The binding site on the acetyl-coenzyme A synthetase N-terminal domain-containing protein poses a mixed chemical problem. Its helices display aromatic and aliphatic side chains among acidic and basic ones, so an antibody Fv meets greasy surface and charges of both signs within one footprint. All structures and binding effects here are computed, and none comes from experiment.

Target: MASAKIEKGSEEWQVFMDYWQFIQKYYSPDNADSWWDEVVKSGESLINKYKGMEIEERARQLVLSHFAWLEITYRKEKSKK

Starting Fv: VH: QVQLVQSGAEVKKPGASVKVSCKASGYDIEIYRMNWMRQAPGQGLEWMGWIRPLMGEIKYADKFQGRVTFTLDTSISTAYMELSRLRSDDTAVYYCARSSFGHRVILYWGQGTLVTVSS VL: DVVMTQSPLSLPVTLGQPASISCRSSQSLVDSDGDTFLHWYLQKPGQSPQLLIYKASNRFSGVPDRFSGSGSGTDFTLKISRVEAEDVGVYYCMQTLEFRYTFGQGTKLEIK

Predicted complex (target, then binder):
């Protein structure tokens, strides 16, 4: 099938559910250093949940993508000052 | 543990190039800035630049622009610094060092690599 | 480039006495959020540098409370309330406000 579904309960489904919770929790950048440390620690924890599994790299790329997005957003907010 | 382990000492002639490796463990090398510094014998610290793959960023200090190249091999968690057209005043200990994510602070340093340039 | 000037360059101190090191930058190190990007490092003999103080006044984890940093703008001070034998080495201030990071010349602390 050209457009297969992500099956509920699959590894991929679980990664996307975890990722959704992650981006919800860390949605708006904060200038506090402790906030950024927490973001990275939480993202690494998410990746480690899938360590050694085939889906690990997908989890890693999703987390890295959100790190980059938070930084882009933060730089935009900082430049408005 | 975050650890940065550098390659061994090198002896080079003027005009040659050197490539120093820095193997990182305990973190994802794509996330943080990897800095390179050097310290000539009896002298102070000098920043050479940094590389950070997350944002596709590389910065070189003006003094080294055109002579230095930073690269990464993420498959083996290793950063490289290559300095070309070596001169005797490039004799120094070269350090790799990782920055913090949000503080722009250098936290972890490699053990240093002595590069000696002599004829 | 931001020039970082340390004084003194050589600091002999009697064991147990206080020590003070000055660092001055050629421009303000304060960003738009009010954060100051001035850091202090100690390089003990034969070792790599180690972080002591970040963002002017914040003590890094594991650094003894006899070390303190102060200052704002362009003038900064690192203080050691009571110098111990393990404090010997070269102290560097460093700025990371501009992308071209720069260090002070270093202050060599010795027990006299």
């Amino acid at each position: 099938m050209a457009s297969a579904k992500i099956e509920k309960g699959s590894e991929e489904w679980q990664v996307f559910m975890d990722y959704w919770q992650f981006i919800q929790k860390y949605y708006s950048p904060d200038n506090a250093d402790s906030w950024w440390d927490e973001v990275v620690k939480s993202g690494e924890s998410l990746i480690n949940k899938y360590k050694g599994m085939e889906i690990e790299e997908r989890a890693r790329q999703l987390v890295l993508s959100h790190f980059a997005w938070l930084e882009i957003t933060y730089r935009k907010e900082k430049s408005k000052k | 543990q975050v650890q940065l382990v550098q390659s061994g000492a090198e002896v080079k002639k003027p005009g040659a190039s050197v490539k120093v490796s820095c193997k990182a463990s305990g973190y994802d090398i794509e996330i943080y800035r990897m800095n390179w510094m050097r310290q000539a014998p009896g002298q102070g610290l000098e920043w050479m630049g940094w590389i950070r793959p997350l944002m596709g960023e590389i910065k070189y200090a003006d003094k080294f622009q055109g002579r230095v190249t930073f690269t990464l091999d993420t498959s083996i968690s290793t950063a490289y610094m290559e300095l070309s057209r070596l001169r005797s005043d490039d004799t120094a200990v070269y350090y790799c060092a990782r920055s913090s994510f949000g503080h722009r602070v250098i936290l972890y340093w490699g053990q240093g690599t002595l590069v000696t340039v002599s004829s | 480039d931001v020039v970082m000037t340390q004084s003194p360059l050589s600091l002999p101190v009697t064991l147990g006495q206080p020590a003070s090191i000055s660092c001055r930058s050629s421009q303000s190190l304060v960003d738009s959020d009010g954060d100051t990007f001035l850091h202090w490092y100690l390089q003990k003999p034969g070792q790599s540098p180690q972080l002591l103080i970040y963002k002017a006044s914040n003590r890094f984890s594991g650094v003894p409370d006899r070390f303190s940093g102060s200052g704002s703008g362009t003038d900064f001070t690192l203080k050691i309330s009571r110098v111990e034998a393990e404090d010997v080495g070269v102290y560097y201030c460093m700025q990371t406000l501009e992308f071209r990071y720069t260090f002070g010349q270093g202050t060599k602390l010795e027990i006299k």

Numbering runs sequentially along each chain, without an antibody scheme. Binder residues are marked VH or VL. Each variant is compared with the baseline, the best design so far.

## Variant 1

VH His103→Tyr + VL Lys55→Arg changes two partners of target Asp33: the histidine rests against it and the lysine forms a salt bridge. The variant is predicted to bind far more weakly. No reliable complex emerges, so neither substitution can be singled out.

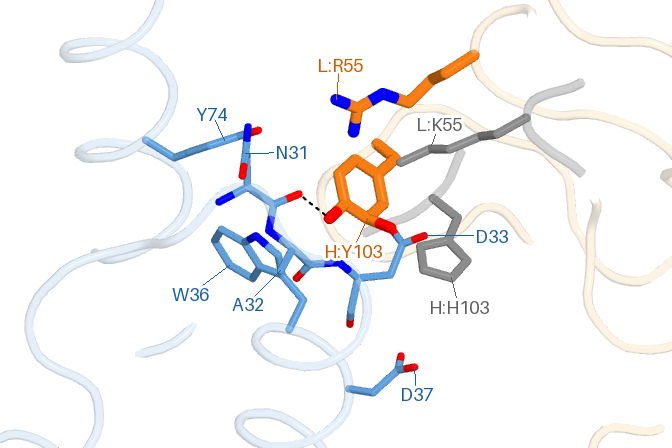
VH His103→Tyr + VL Lys55→Arg near target Asp33 and Tyr74, with old side chains gray, new ones orange and target residues blue. Only one of the repeated predictions is pictured each time, with dashes for its possible hydrogen bonds; the text follows the consensus of the predictions, so the two can differ.

## Variant 2

VH Met55→Trp + VH His103→Ala replaces a methionine touching target Ala68 and Ile72, and the histidine beside target Asp33. The pair is expected to hurt greatly. Placement of the Fv becomes uncertain; crowding by the indole or loss of the imidazole could be responsible.

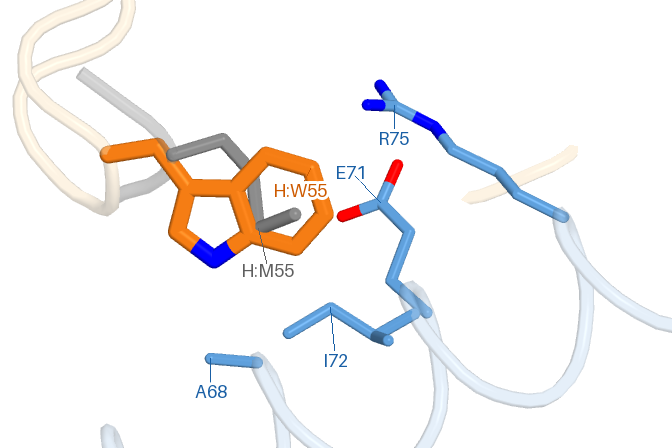
VH Met55→Trp beside target Ala68 and Ile72.

## Variant 3

VH Phe101→Ser exchanges a ring lying against target Trp36 and Val40 for a small polar group. Predicted binding is weaker, with no dependable geometry. Serine probably cannot cover this hydrophobic patch.

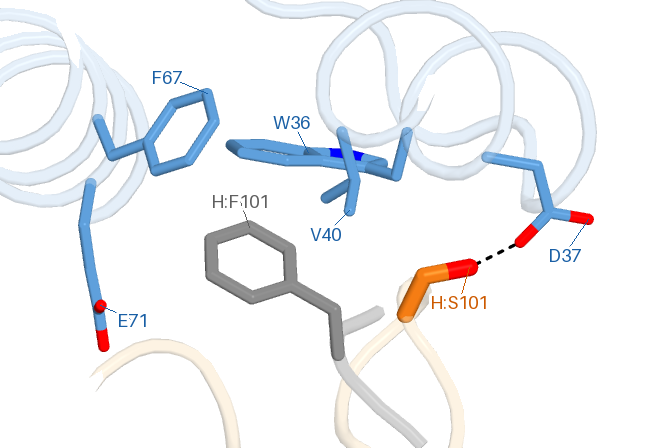
VH Phe101→Ser near target Trp36 and Val40.

## Variant 4

VH Met55→Tyr alters only the contact with target Ala68 and Ile72. This Fv is predicted to bind much more weakly. Its position is unresolved, but a rigid ring may fit poorly where flexible methionine follows the helix surface.

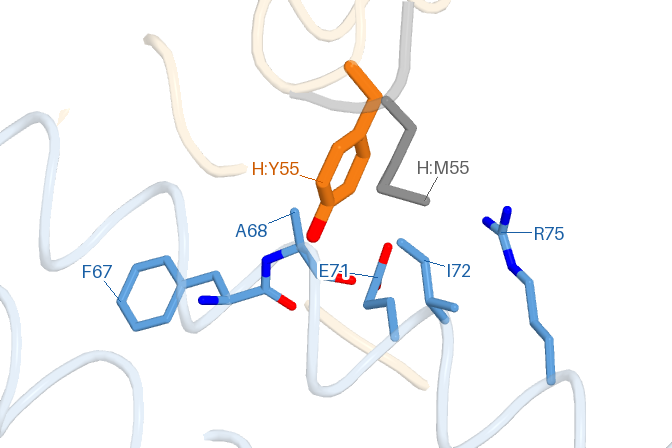
VH Met55→Tyr beside target Ala68, Glu71 and Ile72.

## Variant 5

VH Gly102→Ala adds a methyl group where glycine only grazes target Asp33 and Trp36. It is expected to help, and joins the baseline.

The alanine sits against target Trp36. VH Phe101 reaches target Phe67 and VL Asp35 hydrogen-bonds to target Asn31, although VL Asp33 loses its bond to target Tyr74. The methyl probably fills a small gap and may steady the loop.

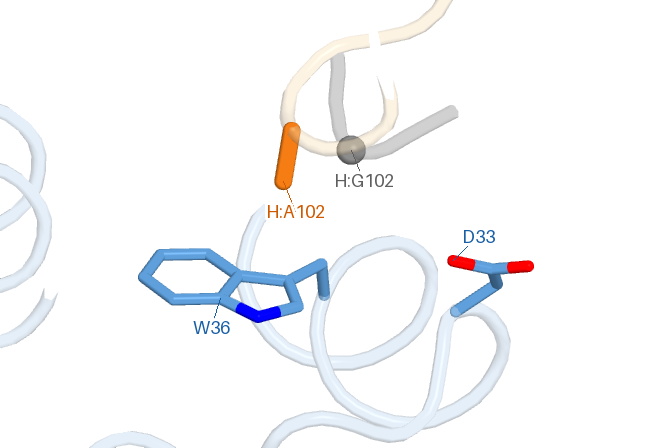
VH Gly102→Ala with target Asp33 and Trp36.

## Variant 6

VH Ile31→Glu puts an acid where isoleucine touches target Leu64 and Phe67. Much weaker binding is predicted, and no trustworthy arrangement is found. A likely cost is stripping water from a carboxylate beside nonpolar residues, with target Glu44 also nearby.

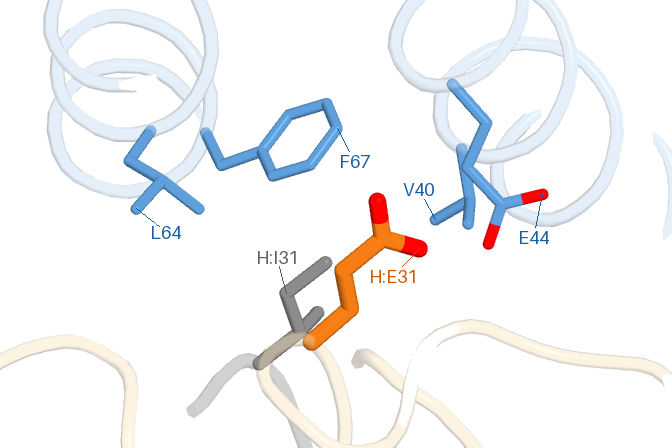
VH Ile31→Glu among target Glu44, Leu64 and Phe67.

## Variant 7

In VH Tyr32→Val + VL Asp33→Pro, the original tyrosine contacts target Val40, while the aspartate touches target Asn31 and pairs with target Lys78 and Lys81. The combination is expected to hurt badly. The complex is too uncertain to read, though proline cannot supply those salt bridges and valine has less reach than tyrosine.

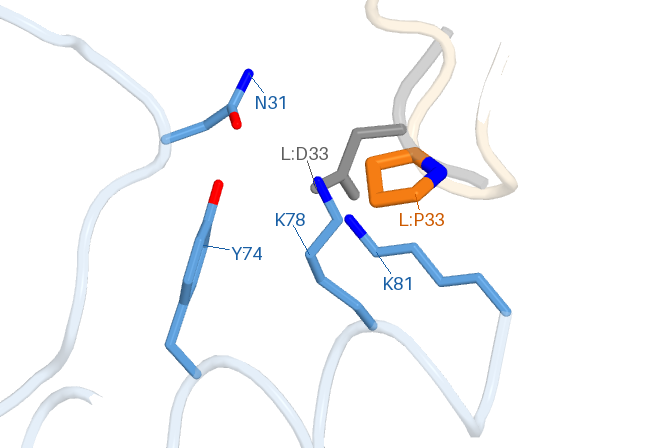
VL Asp33→Pro overlaid on the baseline pose, near target Lys78 and Lys81.

## Variant 8

VH Phe101→Leu + VL Asp33→Glu changes the ring against target Trp36, Val40 and Phe67, and the acid paired with target Lys78 and Lys81. The variant is predicted to bind far more weakly, without a well-defined complex. Hydrophobicity and charge are preserved, suggesting that shape or length matters at one or both positions.

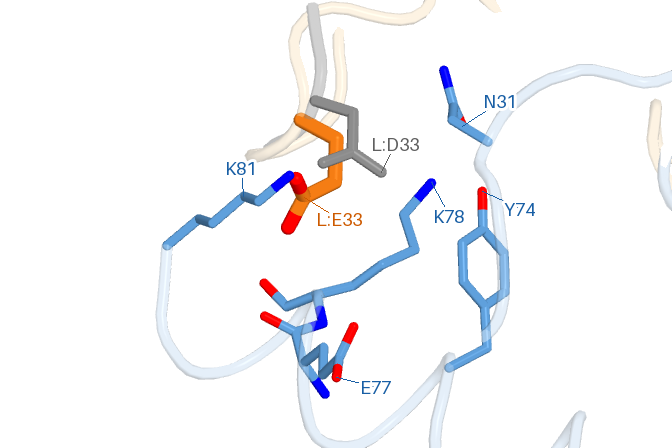
VL Asp33→Glu overlaid on the baseline pose, near target Glu77, Lys78 and Lys81.

## Variant 9

VH Asp28→Tyr + VH Met55→Leu replaces the acid bridging to target Arg60 and the methionine on target Ala68 and Ile72. Tighter binding is predicted, and both substitutions carry forward.

The tyrosine lies against target Ile47 and Arg60 and hydrogen-bonds to target Asn48. Leucine keeps methionine's partners and adds target Glu71, while VH Phe101 loses target Phe67. Broader packing plausibly outweighs the lost salt bridge, but the credit cannot be divided.

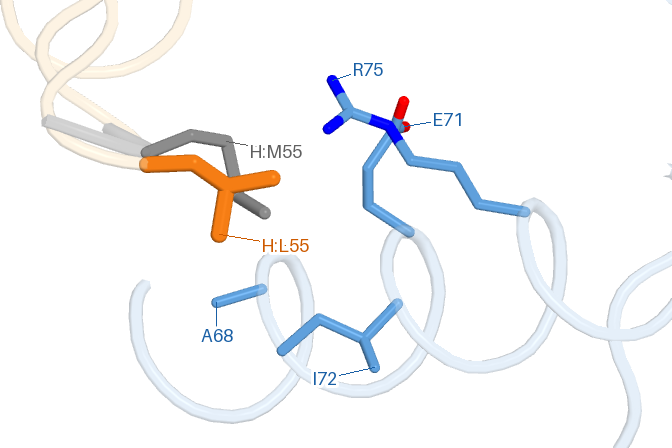
VH Met55→Leu with target Ala68, Glu71 and Ile72.

## Variant 10

VH Glu30→Asp + VL Asp31→Trp involves two salt bridges, to target Arg60 and Lys78 respectively; the glutamate also touches target Leu64. Together they are expected to hurt.

The shorter acid retains its bridge but misses target Leu64, and tryptophan merely brushes target Lys78. Packing and a charge pair seem to be surrendered for little return.

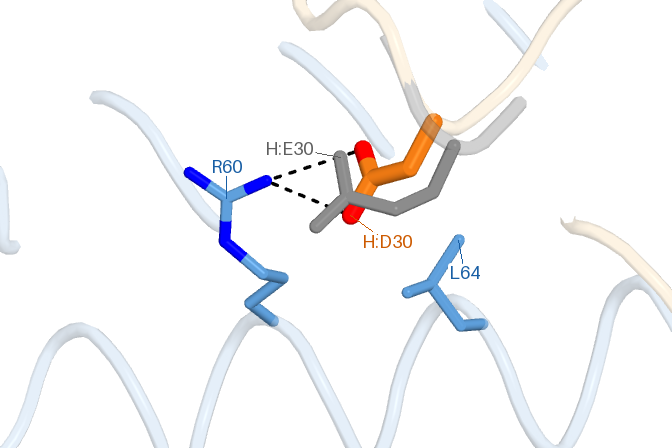
VH Glu30→Asp beside target Arg60 and Leu64.

## Variant 11

VH Tyr32→His replaces a ring that touches target Val40 and hydrogen-bonds to target Glu44. Predicted binding is essentially unchanged, so the baseline keeps tyrosine.

Histidine makes only glancing contact with target Val40. VL Asp35 gains a hydrogen bond to target Asn31 as VH His103 loses one to target Asp37. The shifts may balance, or tyrosine's contacts may contribute little.

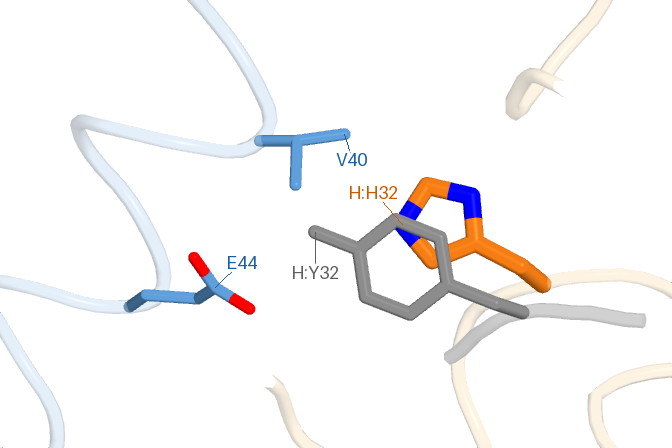
VH Tyr32→His near target Val40 and Glu44.

## Variant 12

VH Leu54→Ala + VH Leu55→Phe changes adjacent leucines, the first on target Leu64, Phe67 and Ala68, the second on target Ala68, Glu71 and Ile72. The result is predicted to bind much more weakly.

Alanine retains only target Leu64, and phenylalanine only target Ala68. The larger ring apparently cannot replace the coverage of two branched side chains.

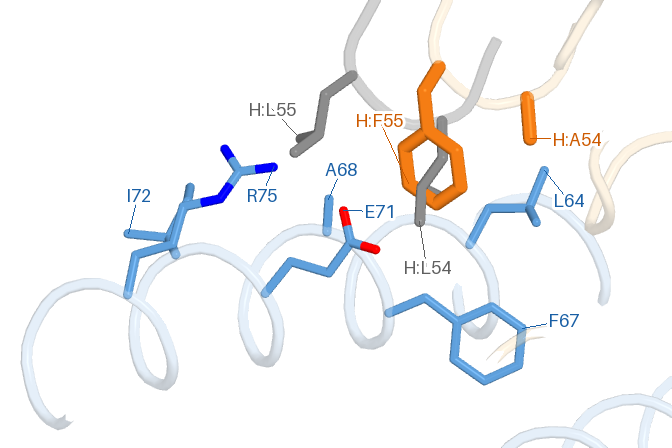
VH Leu54→Ala + VH Leu55→Phe along target Leu64, Phe67, Ala68 and Ile72.

## Variant 13

VH Tyr32→Phe + VL Lys55→Asp removes the hydroxyl from the ring contacting target Val40 and Glu44, and reverses the charge paired with target Asp33. The prediction is weaker binding.

Phenylalanine still meets target Val40, while the new aspartate has no lasting partner. Since histidine is tolerated at VH 32 without the hydrogen bond, the broken salt bridge is the likelier cause.

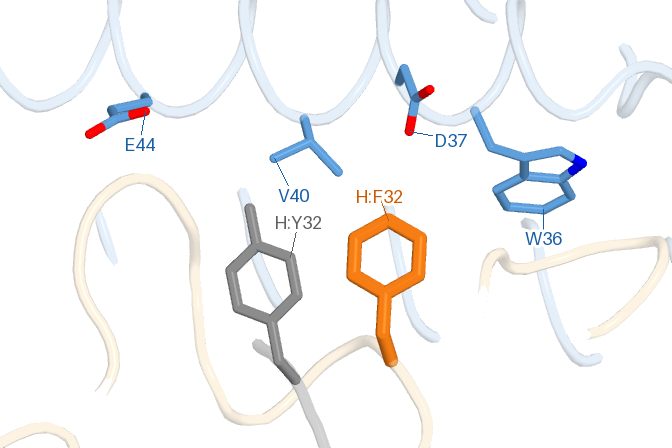
VH Tyr32→Phe with target Val40 and Glu44.

## Variant 14

VH Ile31→Val + VH Arg104→Pro shortens a residue now touching target Glu44 and Phe67, and replaces an arginine with no persistent contact. This variant is predicted to bind more tightly and becomes the baseline.

Valine meets target Val40 and Phe67; proline has no regular partner. VH Arg33 gains a salt bridge to target Glu71 and VH Phe101 regains target Phe67, while VH His103 loses target Asp33 and Asp37. Proline may reshape the loop, but its effect is not isolated.

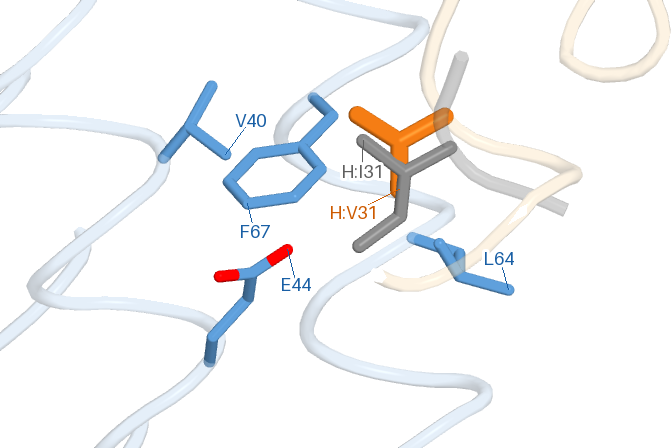
VH Ile31→Val among target Val40, Glu44 and Phe67.

## Variant 15

VH Val31→Trp + VH Gly56→Ser enlarges the residue on target Val40 and Phe67, along with a glycine lacking stable contacts. The pair is expected to help, and both enter the baseline.

The indole spans target Val40, Glu44, Ile47, Val63, Leu64 and Phe67, while serine stays unengaged. VH Glu30 loses its bridge to target Arg60, and VH Tyr28 its bond to target Asn48. Filling the groove between helices probably drives the gain, though serine could act indirectly.

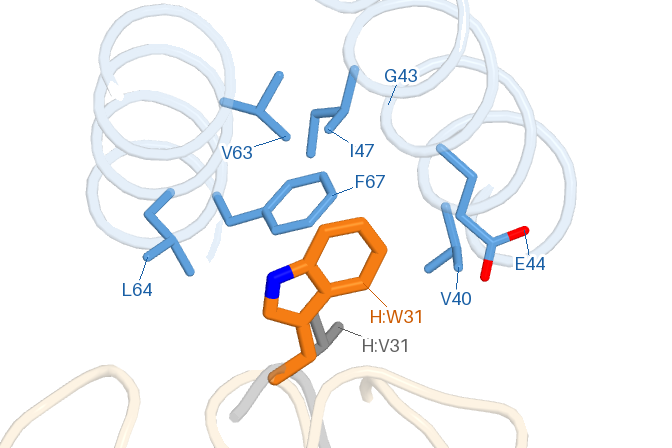
VH Val31→Trp among target Val40, Ile47, Val63 and Phe67.

## Variant 16

VH Trp31→Ile + VH His103→Pro replaces that indole and a histidine now hydrogen-bonded to target Asp33, Tyr74 and the Asn31 backbone. The Fv is predicted to bind more weakly.

Isoleucine reaches only target Glu44 and Phe67, and proline simply leans on target Asp33. Polar contacts with target Asn48 and Arg60 return, apparently without repaying the lost packing and hydrogen bonds.

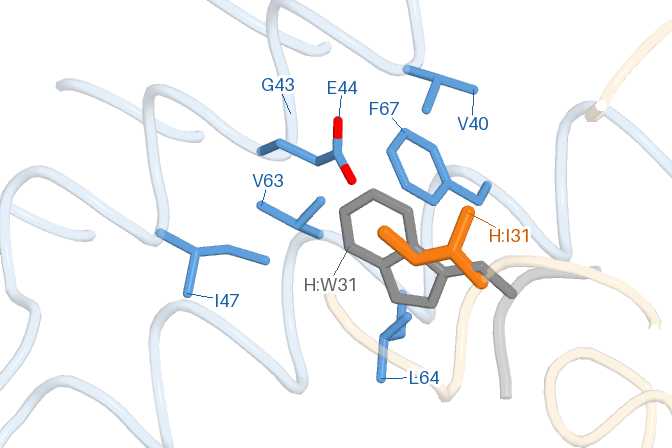
VH Trp31→Ile near target Glu44, Val63 and Phe67.

## Variant 17

VH Glu30→Asp + VH Leu55→Gly shortens the acid touching target Leu64 and removes the side chain on target Ala68, Glu71 and Ile72. This is expected to hurt severely.

Aspartate pairs with target Arg60, but glycine holds no contact. VH Trp31 also loses target Val40 and Val63, and VH Leu54 loses target Phe67. The hydrophobic center seems to loosen, though either substitution may contribute.

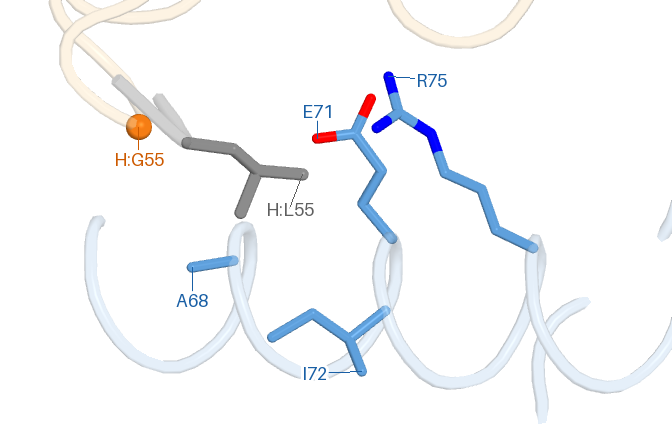
VH Leu55→Gly beside target Ala68, Glu71 and Ile72.

## The resulting design

Variant 15 is the best overall and is predicted to bind far more tightly than the start, with a confidently modelled interface. Its substitutions are all in VH: Asp28→Tyr + Ile31→Trp + Met55→Leu + Gly56→Ser + Gly102→Ala + Arg104→Pro.

Final Fv: VH: QVQLVQSGAEVKKPGASVKVSCKASGYYIEWYRMNWMRQAPGQGLEWMGWIRPLLSEIKYADKFQGRVTFTLDTSISTAYMELSRLRSDDTAVYYCARSSFAHPVILYWGQGTLVTVSS VL: DVVMTQSPLSLPVTLGQPASISCRSSQSLVDSDGDTFLHWYLQKPGQSPQLLIYKASNRFSGVPDRFSGSGSGTDFTLKISRVEAEDVGVYYCMQTLEFRYTFGQGTKLEIK

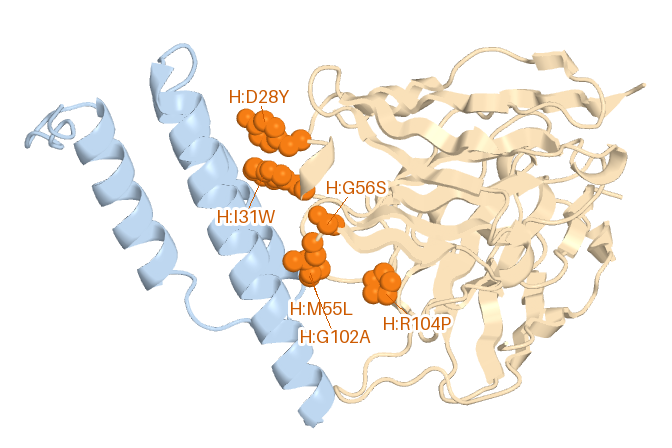
The final complex, with the target pale blue, the binder pale orange and side chains that differ from the start as orange spheres.

The predictions favor broad, closely fitted hydrophobic coverage. That means a large aromatic at VH 31 between target Val40 and Phe67, with VH Tyr28 alongside on target Ile47. Leucines at VH 54 and 55 suit the surface around target Ala68, while VH Phe101 and the small VH Ala102 cover target Trp36. Among the retained substitutions, only that alanine's benefit is isolated.

Around this center, the favored design keeps complementary polar groups: VL Asp31 and Asp33 face target Lys78, VL Lys55 faces target Asp33, and VH His103 supplies hydrogen bonds. VH Arg52 and Glu57 pair with target Glu71 and Arg75, but remain untested.

The predictions argue against an acid at VH 31, a small polar residue at VH 101 and aromatic rings at VH 55. On the less certain evidence of paired substitutions, they also discourage trimming either leucine, replacing VH His103 or disturbing the VL salt bridges.